Reviewing a nanobody interface on a TIGR04222 domain-containing membrane protein from Kribbella

The site on this target sets a mixed chemical problem. Part of it is greasy and made of small side chains, which offer little to grip. Beside that lies an exposed tryptophan on a loop between glycines, a broad aromatic surface that needs partners of the right shape. Acidic side chains stand around the tryptophan, and an arginine sits at the far edge of the greasy patch. A binder has to bury oily surface, satisfy polar groups and keep its charges in sensible places, all at once. The target is a TIGR04222 domain-containing membrane protein from Kribbella, and the sequence used here may be only one domain of it. The binder is a nanobody.

Target sequence: MTRAAALSLHELSYLCGGPRRAVLTAVLALCQSEQLEIGADGRAHRLDEVGWGDALEQAVLDVVPSAGLELESIVDAVAESKAMRATRGMLAARGLALRWFPGLTGAGRRARHEVLTNPPEGLRRIAVLGAEAIQDAQLRRTLTDPTYRQRLTLTPCQTVELTP

Starting nanobody sequence: EVQLVESGGGLVQAGGSLRLSCVASGITISTHIMAWYRQPPGNERDWVATIQGSSTKYADSVKGRFTVSRDNAKNTLYLQMNSLEPEDTATYYCWDHDYWIWGQGTLVTVSS

Here is the predicted structure of the unmutated complex.
């Protein structure tokens, strides 16, 4: 049985927080590769017309324009995508998610519990714990509090790289 | 335990060549997006090369001189570095995009 530590970033995020967590994590991964940025408006903005990344990251890039799109709208567009179904399918093939019904198997719930009690570092930590694990307070508030506005001079995505 | 371990670094004269290896254990990298980064002394970590499937991309500073490749049977990523210049002096890191992990690095020193 594969331990949670051997899951890819997007498998781990899906295991711990479902499609919403997987989209959040994909957006942040794209920020770290400088293909997206999170603006003061709370929107993700596409920075490059030609991008690279795995299938889920490509699905995010496909829906995010340079003019920007809110995280919730990205989730709505990507949650039922072919790429998201493939991510769930990989977990199901590992015996961690149900194949024909929503939810996790007993093994999946145990794998989630294990990683929650000993969370990894870096972006994998955010995959496990959610947006509340983001170290940069301004970015965290931007993504978790719809009433918060940050100063225009900050580039929040860069702080995600502070832990290896 | 999941690890990436780089090797093949060392001291080489300008114009020389080195091949770096990155052996993965605990995961299979055959379908992963993999990359090499380097950190010159006292500077930020810079992107060098990425491999995705059969597609490769390179930083402008290394195009034509460096080649990234992998051997799936050995679960190993390579960086062939030719025509080395003193500016290539750095610690070189292997990066697994899918797993979001770094190796520990291997030092390359290019003397003039």
């Amino acid at each position: 049985m594969t331990r949670a530590a051997a899951l890819s970033l997007h498998e781990l995020s899906y295991l711990c927080g479902g499609p919403r967590r997987a989209v959040l994590t994909a957006v942040l991964a794209l920020c770290q590769s400088e293909q997206l940025e999170i603006g003061a408006d709370g929107r993700a903005h596409r920075l490059d017309e030609v991008g690279w990344g795995d299938a889920l990251e490509q699905a995010v890039l496909d829906v995010v324009p340079s003019a920007g799109l809110e995280l919730e709208s990205i989730v709505d567009a990507v949650a039922e995508s072919k790429a998201m179904r493939a991510t769930r399918g990989m977990l199901a093939a590992r015996g961690l998610a149900l194949r024909w019904f929503p939810g996790l198997t007993g093994a999946g719930r145990r794998a989630r519990h294990e990683v929650l009690t000993n969370p990894p570092e870096g972006l994998r930590r955010i995959a496990v714990l959610g947006a509340e694990a983001i170290q940069d307070a301004q970015l965290r508030r931007t993504l978790t509090d719809p009433t918060y506005r940050q100063r225009l001079t900050l580039t929040p995505c860069q702080t995600v790289e502070l832990t290896p | 335990e999941v690890q990436l371990v780089e090797s093949g670094g060392g001291l080489v004269q300008a114009g020389g060549s080195l091949r770096l290896s990155c052996v993965a254990s605990g995961i299979t990298i055959s379908t992963h997006i993999m990359a090499w980064y380097r950190q010159p002394p006292g500077n930020e970590r810079d992107w060098v090369a990425t491999i995705q499937g059969s597609s490769t991309k390179y930083a402008d500073s290394v195009k034509g001189r460096f080649t990234v490749s992998r051997d799936n049977a050995k679960n190993t990523l390579y960086l062939q570095m030719n025509s080395l210049e003193p500016e290539d002096t750095a610690t070189y890191y292997c990066w697994d995009h899918d797993y979001w992990i770094w190796g520990q690095g291997t030092l390359v020193t290019v003397s003039s």

Everything below, structures and outcomes alike, comes from computation; the effects are plausible, but nobody has measured them. On the target, A5, A6, L9, A29 and L123 form the greasy patch, with R124 at its edge. W52 is the exposed tryptophan, with G51 and G53 on either side and D54 and E57 close by. The nanobody reaches the site mostly through CDR3, helped by CDR1 and CDR2. The starting design is the first template, and each mutant is compared with the template of the moment.

The first mutant combines two CDR3 swaps, D98K and W100Y. In the template, D98 pairs backbone to backbone with the target's L9, while W100 packs against L9, A29, Q32, L123 and R124. The pair is predicted to be damaging, and the template stays. The model settles on no reliable pose for the mutant, so its new contacts cannot be read. Tyrosine is smaller and more polar than tryptophan and probably fills the greasy patch less well, but the lysine may share the blame.

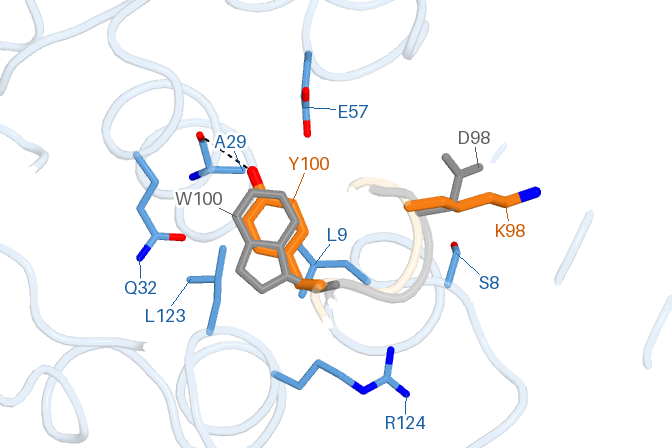
W100Y and D98K in close-up, with the old side chains gray, the new ones orange and the target's residues blue, among them L9, A29, Q32 and L123. These views use one predicted model apiece and draw its polar contacts as dashes; the text follows the consensus of the predictions, so the two can differ.

The second mutant carries Q52R in CDR2 and D98K in CDR3. The side chain of Q52 hydrogen-bonds to the backbone of the target's G53, and D98 makes its backbone pairing with L9. This combination, too, is predicted to be damaging, and the template is unchanged. Again there is no trustworthy pose. Arginine is longer than glutamine and charged, so it may not replace the bond to G53, though the pair cannot show which swap matters more.

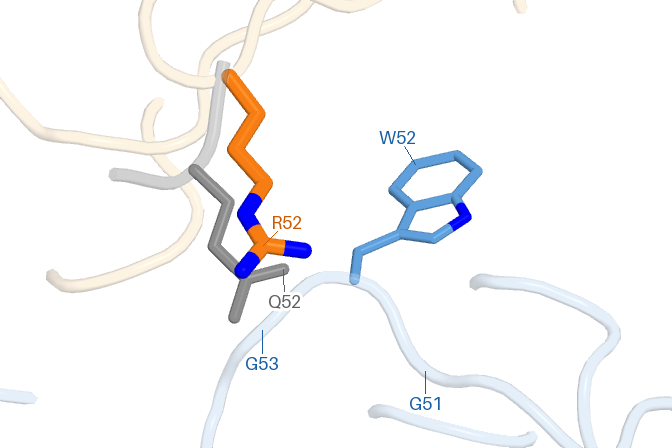
Q52R in close-up, beside the target's G51, W52 and G53.

Next comes a single swap, Y99E, in CDR3. Y99 packs on the target's A6, L7 and S8, its side chain hydrogen-bonds to the backbone of A6, and its own backbone bonds to R124. The mutant is predicted to be severely damaging, so the template holds. No dependable pose emerges, but the swap stands alone and the effect belongs to it. The likely reason is that a charged carboxylate is a poor substitute for an aromatic ring against A6 and L7.

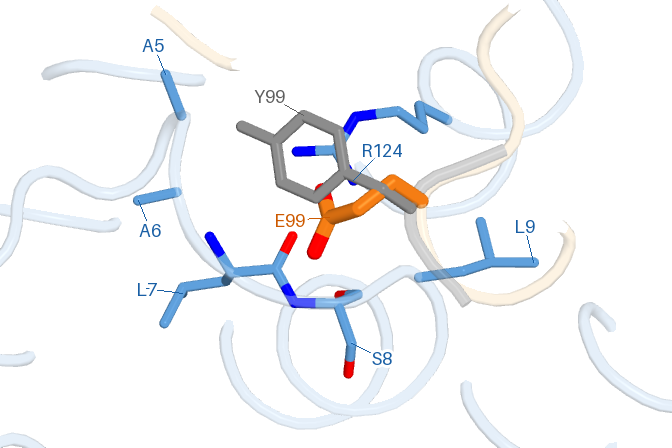
Y99E laid onto the earlier design's pose, near the target's A6, L7, S8 and R124.

The following mutant changes both CDR1 and CDR3, with I33H and H97W. I33 packs on the target's W52, G53 and D54. H97 packs on W52 and E57 and also hydrogen-bonds to E57. Together the swaps are predicted to be severely damaging, and the template remains. The new side chains have no confidently modelled position. Both old residues lean on W52, and tryptophan is much bulkier than histidine, so crowding there is a reasonable suspicion; the polar histidine at 33 could equally be at fault.

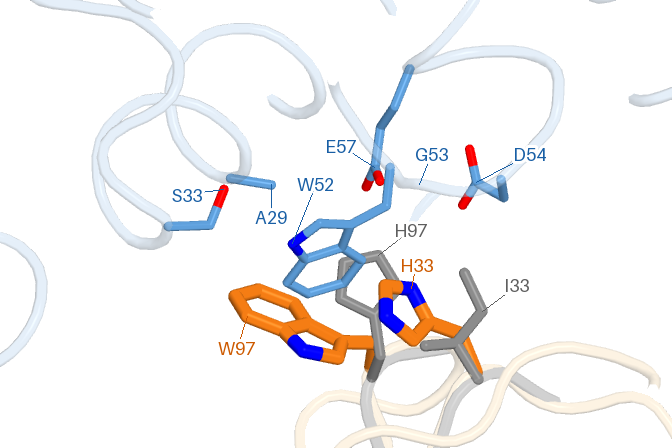
H97W and I33H laid onto the earlier design's pose, around the target's W52, G53, D54 and E57.

Two neighbors in CDR3 change in the next mutant, D98W and Y99F. D98 contributes its backbone pairing with the target's L9. Y99 contributes its packing on A6, L7 and S8, its side-chain bond to the A6 backbone and its backbone bond to R124. The modelled interaction gets plainly weaker, and the template is kept. The pose is too uncertain to interpret. A large tryptophan at 98 may be hard to accommodate, but phenylalanine also gives up tyrosine's hydroxyl, and nothing here separates the two.

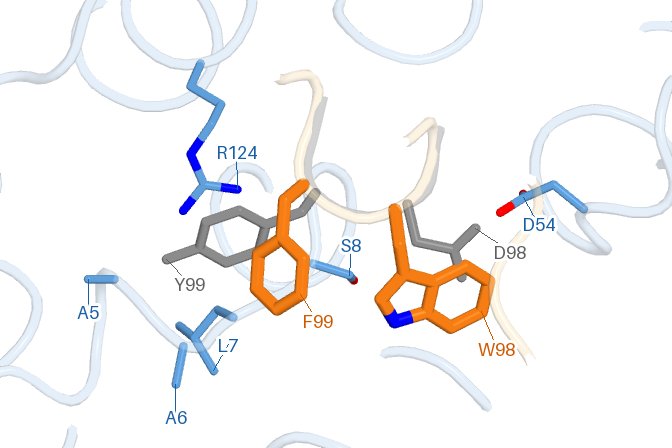
Y99F and D98W in close-up, with the target's A6, L7, D54 and R124 nearby.

D98E then tests position 98 alone. The residue it replaces touches the target through the backbone, in the pairing with L9. The swap is predicted to be tolerated, with no real change, and the template stays as it was. E98 keeps the pairing with L9, while its side chain brings a negative charge close to the target's D54. Since aspartate and glutamate carry the same charge, a neutral result is unsurprising.

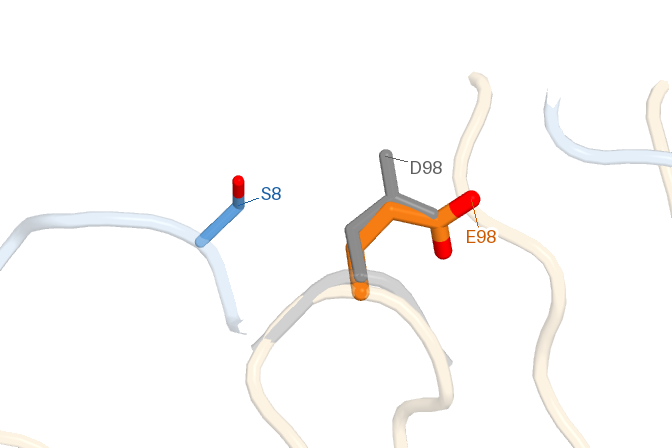
D98E in close-up, with the target's S8 drawn.

In CDR1, G26D and I27F are made together. Neither G26 nor I27 holds a steady contact with the target. The pair is predicted to make next to no difference, and the template carries on unchanged. D26 and F27 have no steady contact either, which probably explains why the result is flat.

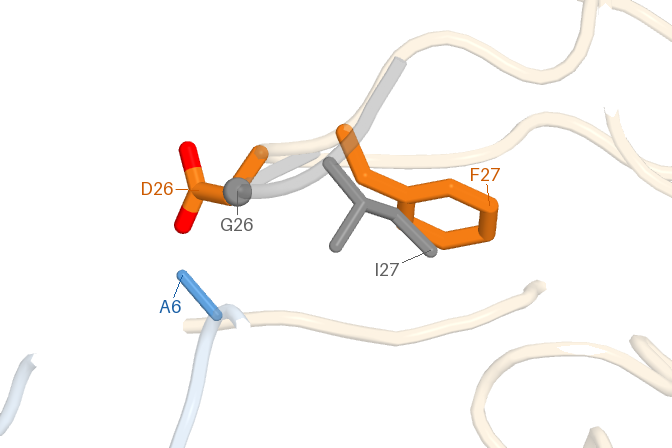
G26D and I27F in close-up, near the target's A6.

The next mutant joins H97N to Y99L. H97 packs on the target's W52 and E57 and hydrogen-bonds to E57; Y99 has its packing on A6, L7 and S8 and its bonds to A6 and R124. This mutant is predicted to be severely damaging, and the template survives. No pose can be trusted. Asparagine has no ring to lay against W52, which may be part of the loss, but leucine changes the other contact region at the same time.

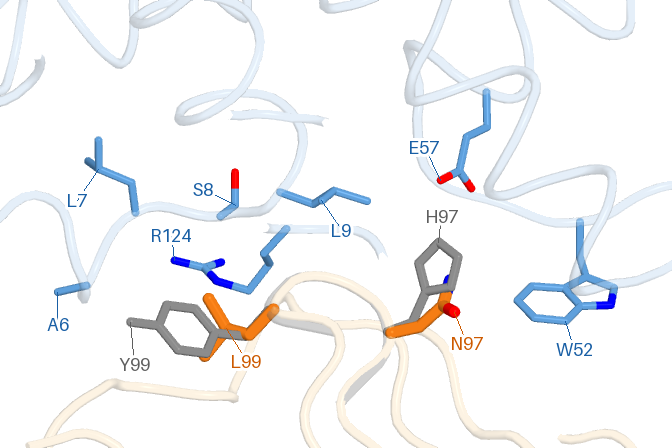
Y99L and H97N laid onto the earlier design's pose, by the target's A6, L7, W52 and E57.

I33H returns, now with H97Y. The old residues are the same two that meet at W52: I33, which also packs on G53 and D54, and H97, which also packs on and bonds to E57. The modelled interaction gets far weaker, and the template is not replaced. Once more the mutant yields no firm pose. A polar histidine at 33 is probably a poorer partner for W52 than greasy isoleucine, yet position 97 changes as well, so this stays a suspicion.

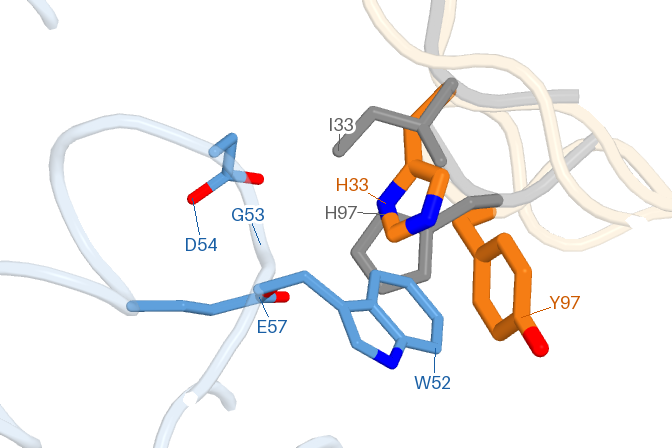
H97Y and I33H laid onto the earlier design's pose, around the target's W52, G53, D54 and E57.

A milder change at position 33, I33L, comes with K57Y in CDR2. I33 packs on the target's W52, G53 and D54, whereas K57 only grazes W52. The pair is predicted to be damaging, and the template stands. With no reliable pose, the contacts do not explain the drop. Leucine is as greasy as isoleucine but differently shaped, and tyrosine removes a positive charge, so either swap could be responsible.

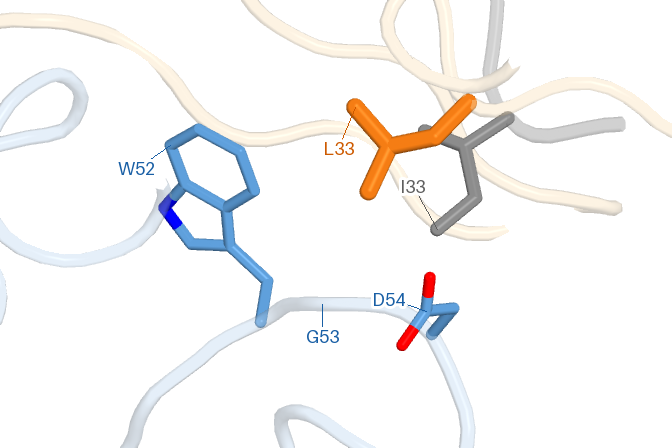
I33L in close-up, against the target's W52, G53 and D54.

Position 98 is changed alone once more, this time by D98S. The aspartate's contact is the backbone pairing with the target's L9. The swap is predicted to be strongly advantageous, and the mutant becomes the new template. S98 keeps the pairing while the pose shifts: the binder's A35, Y37 and W95 now pack on the target's W52, whereas I33 loses G53 and the side chain of Y99 loses its bond to the A6 backbone. Serine removes a negative charge from a neighborhood that includes the target's D54, which is a likely reason for the gain.

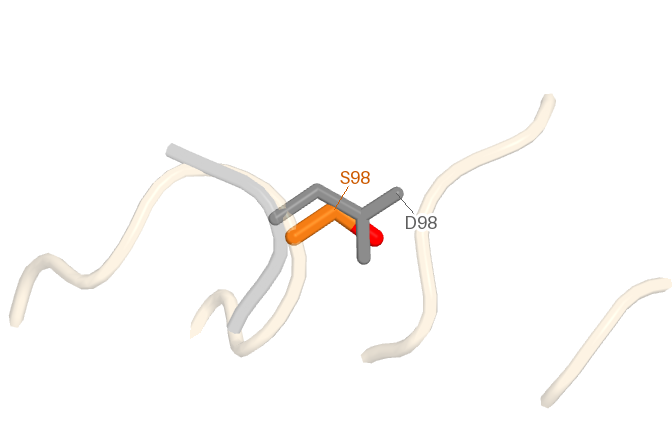
D98S in close-up, where no target residue lies close enough to be drawn.

On this template, G26R is combined with Y99M. G26 makes only a marginal contact with the target's A6. In the shifted pose, Y99 packs on A6, L7 and R124, its side chain bonds to the backbone of A5, and its backbone bonds to R124. The pair is predicted to be advantageous, and it is carried forward as the template. R26 now packs on the target's M1. M99 keeps A6, L7 and the backbone bond to R124 but gives up the side-chain bond to A5; elsewhere, the binder's V2 gains A5 and I33 regains G53. Methionine's flexible, greasy chain probably suits A6 and L7, though the arginine may deserve some of the credit.

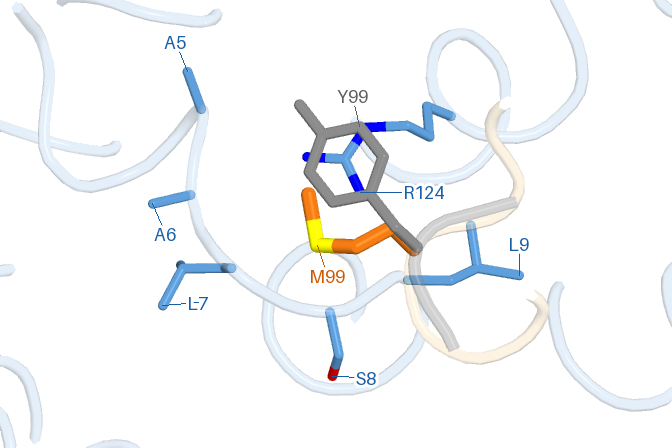
Y99M in close-up, with the target's A5, A6, L7 and R124.

T31S is a small swap in CDR1, at a residue with no steady contact to the target. It is predicted to be neutral, and the template does not change. S31 also stays out of contact. Losing one methyl group away from the interface would be expected to matter little.

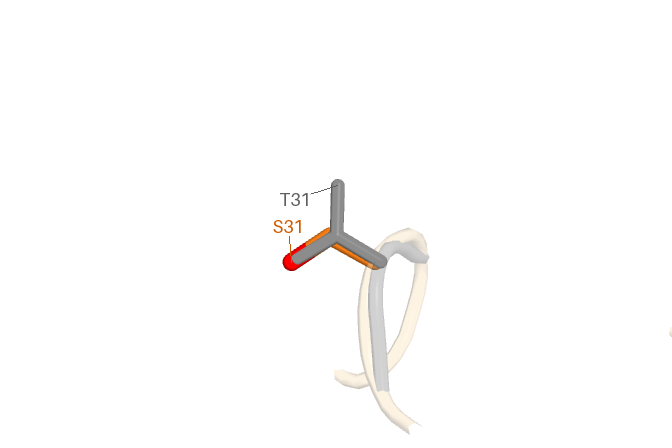
T31S in close-up, with no target residue near enough to be drawn.

W95H and I101V come next, both in CDR3. W95 packs on the target's W52, and I101 just brushes R124. The modelled interaction gets stronger, and this mutant becomes the template. Neither H95 nor V101 has a steady contact. K57 now packs on W52, but V2 loses A5, I27 loses A6, and the side chain of Q52 loses its bond to the G53 backbone. The contacts therefore do not account for the gain, and the two swaps cannot be told apart.

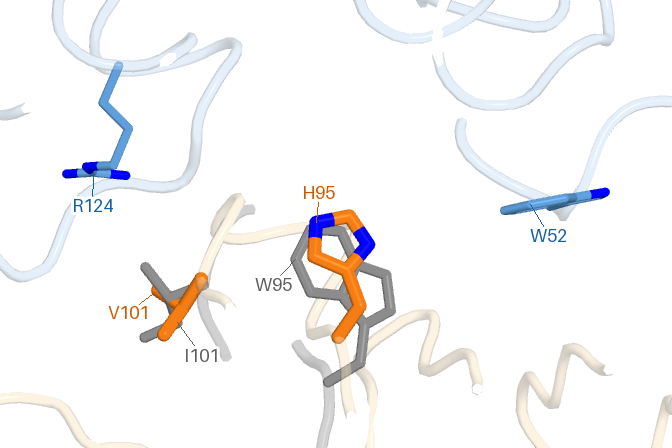
W95H and I101V in close-up, near the target's W52 and R124.

The next mutant pairs K57H with M99I. K57 packs on the target's W52; M99 packs on A6 and L7 and bonds through its backbone to R124. The result is predicted to be severely damaging, and the template is retained. No pose is dependable. Isoleucine is stiffer than methionine and may fit less easily against A6 and L7, but the histidine at 57 is an equally open suspect.

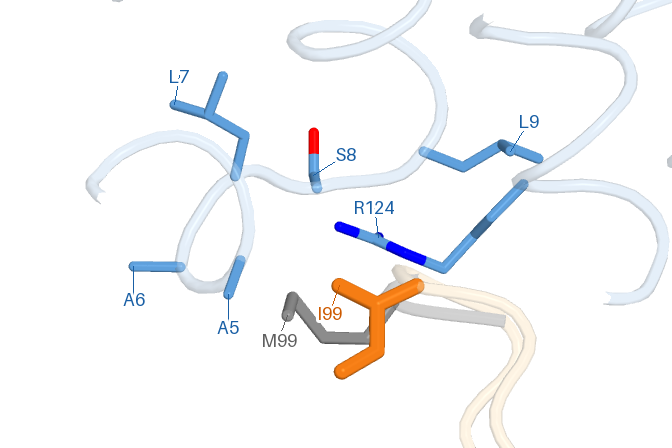
M99I laid onto the earlier design's pose, near the target's A6, L7 and R124.

K57R changes position 57 by itself, where the lysine packs on the target's W52. The swap is predicted to be tolerated, about level with the template, which stays in place. R57 still packs on W52, adds packing on V50, and its side chain hydrogen-bonds to the backbones of V50 and G51. Both residues are long and positively charged, which fits the even outcome; the extra bonds bring no predicted benefit.

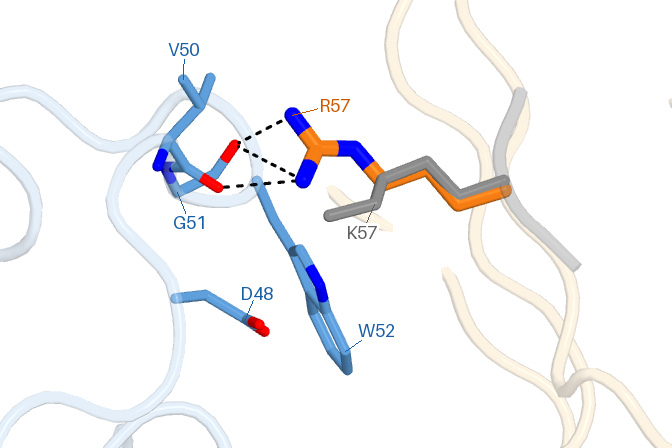
K57R in close-up, with the target's D48, V50, G51 and W52.

The last mutant combines H97R with S98G. H97 packs on the target's W52 and E57 and hydrogen-bonds to E57, while S98 holds the backbone pairing with L9. The pair is predicted to be severely damaging, and the template is kept. R97 forms a salt bridge with E57 and hydrogen bonds to the target's S33 and Q35, G98 keeps the pairing with L9, and W100 gains a bond to Q32. Against that, I33 loses D54 and Q52 loses G53. The histidine's packing on W52 is gone too, which may outweigh the new polar contacts, although the glycine could also contribute.

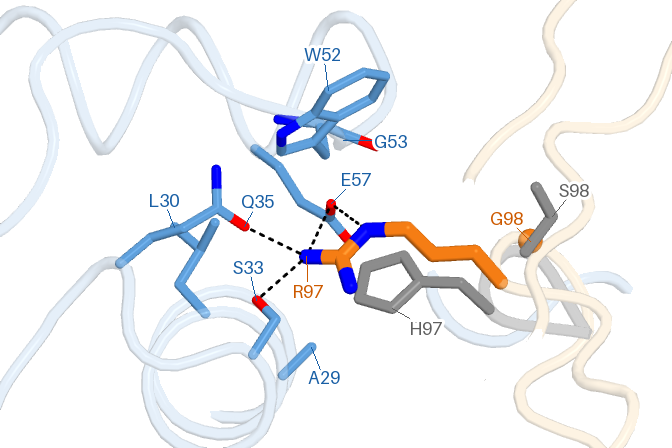
H97R and S98G in close-up, around the target's S33, Q35, W52 and E57.

The best design overall is therefore the mutant that brought in W95H and I101V, on top of D98S, G26R and Y99M. Its predicted interaction is far stronger than that of the starting design, and its modelled interface is confident.

Final nanobody sequence: EVQLVESGGGLVQAGGSLRLSCVASRITISTHIMAWYRQPPGNERDWVATIQGSSTKYADSVKGRFTVSRDNAKNTLYLQMNSLEPEDTATYYCHDHSMWVWGQGTLVTVSS

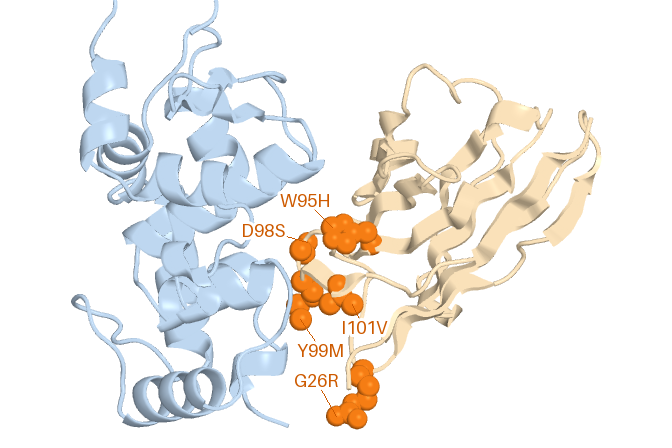
The whole final complex, with the target pale blue, the nanobody pale orange and the side chains that differ from the start shown as orange spheres.

What this target wants, as far as the predictions favor anything, is a firm hold on two surfaces. Around the target's W52, they favor greasy isoleucine at 33, histidine at 97 and a long, positive side chain at 57, where lysine and arginine score alike. W47 and T50 also pack there in the final model, but neither was varied. Every replacement tried at 33 or 97 did badly, though always in company, so the case for keeping those residues is suggestive rather than proven. On the greasy patch, W100 fills the space beside L9, A29 and L123, and tyrosine there fell short in a pair. Position 99 favors a flexible, greasy methionine against A6 and L7; a negative charge there is the clearest thing to avoid, since glutamate failed alone. Position 98 wants a small, uncharged serine: its backbone does the bonding, aspartate and glutamate are about equal, and serine alone beats aspartate. Lysine and tryptophan at 98 appear only in weaker pairs. The arginine at 26, the histidine at 95 and the valine at 101 are worth keeping, but their separate value is unknown. Finally, added hydrogen bonds or salt bridges are no guarantee of a better prediction here, as R57 and R97 both show.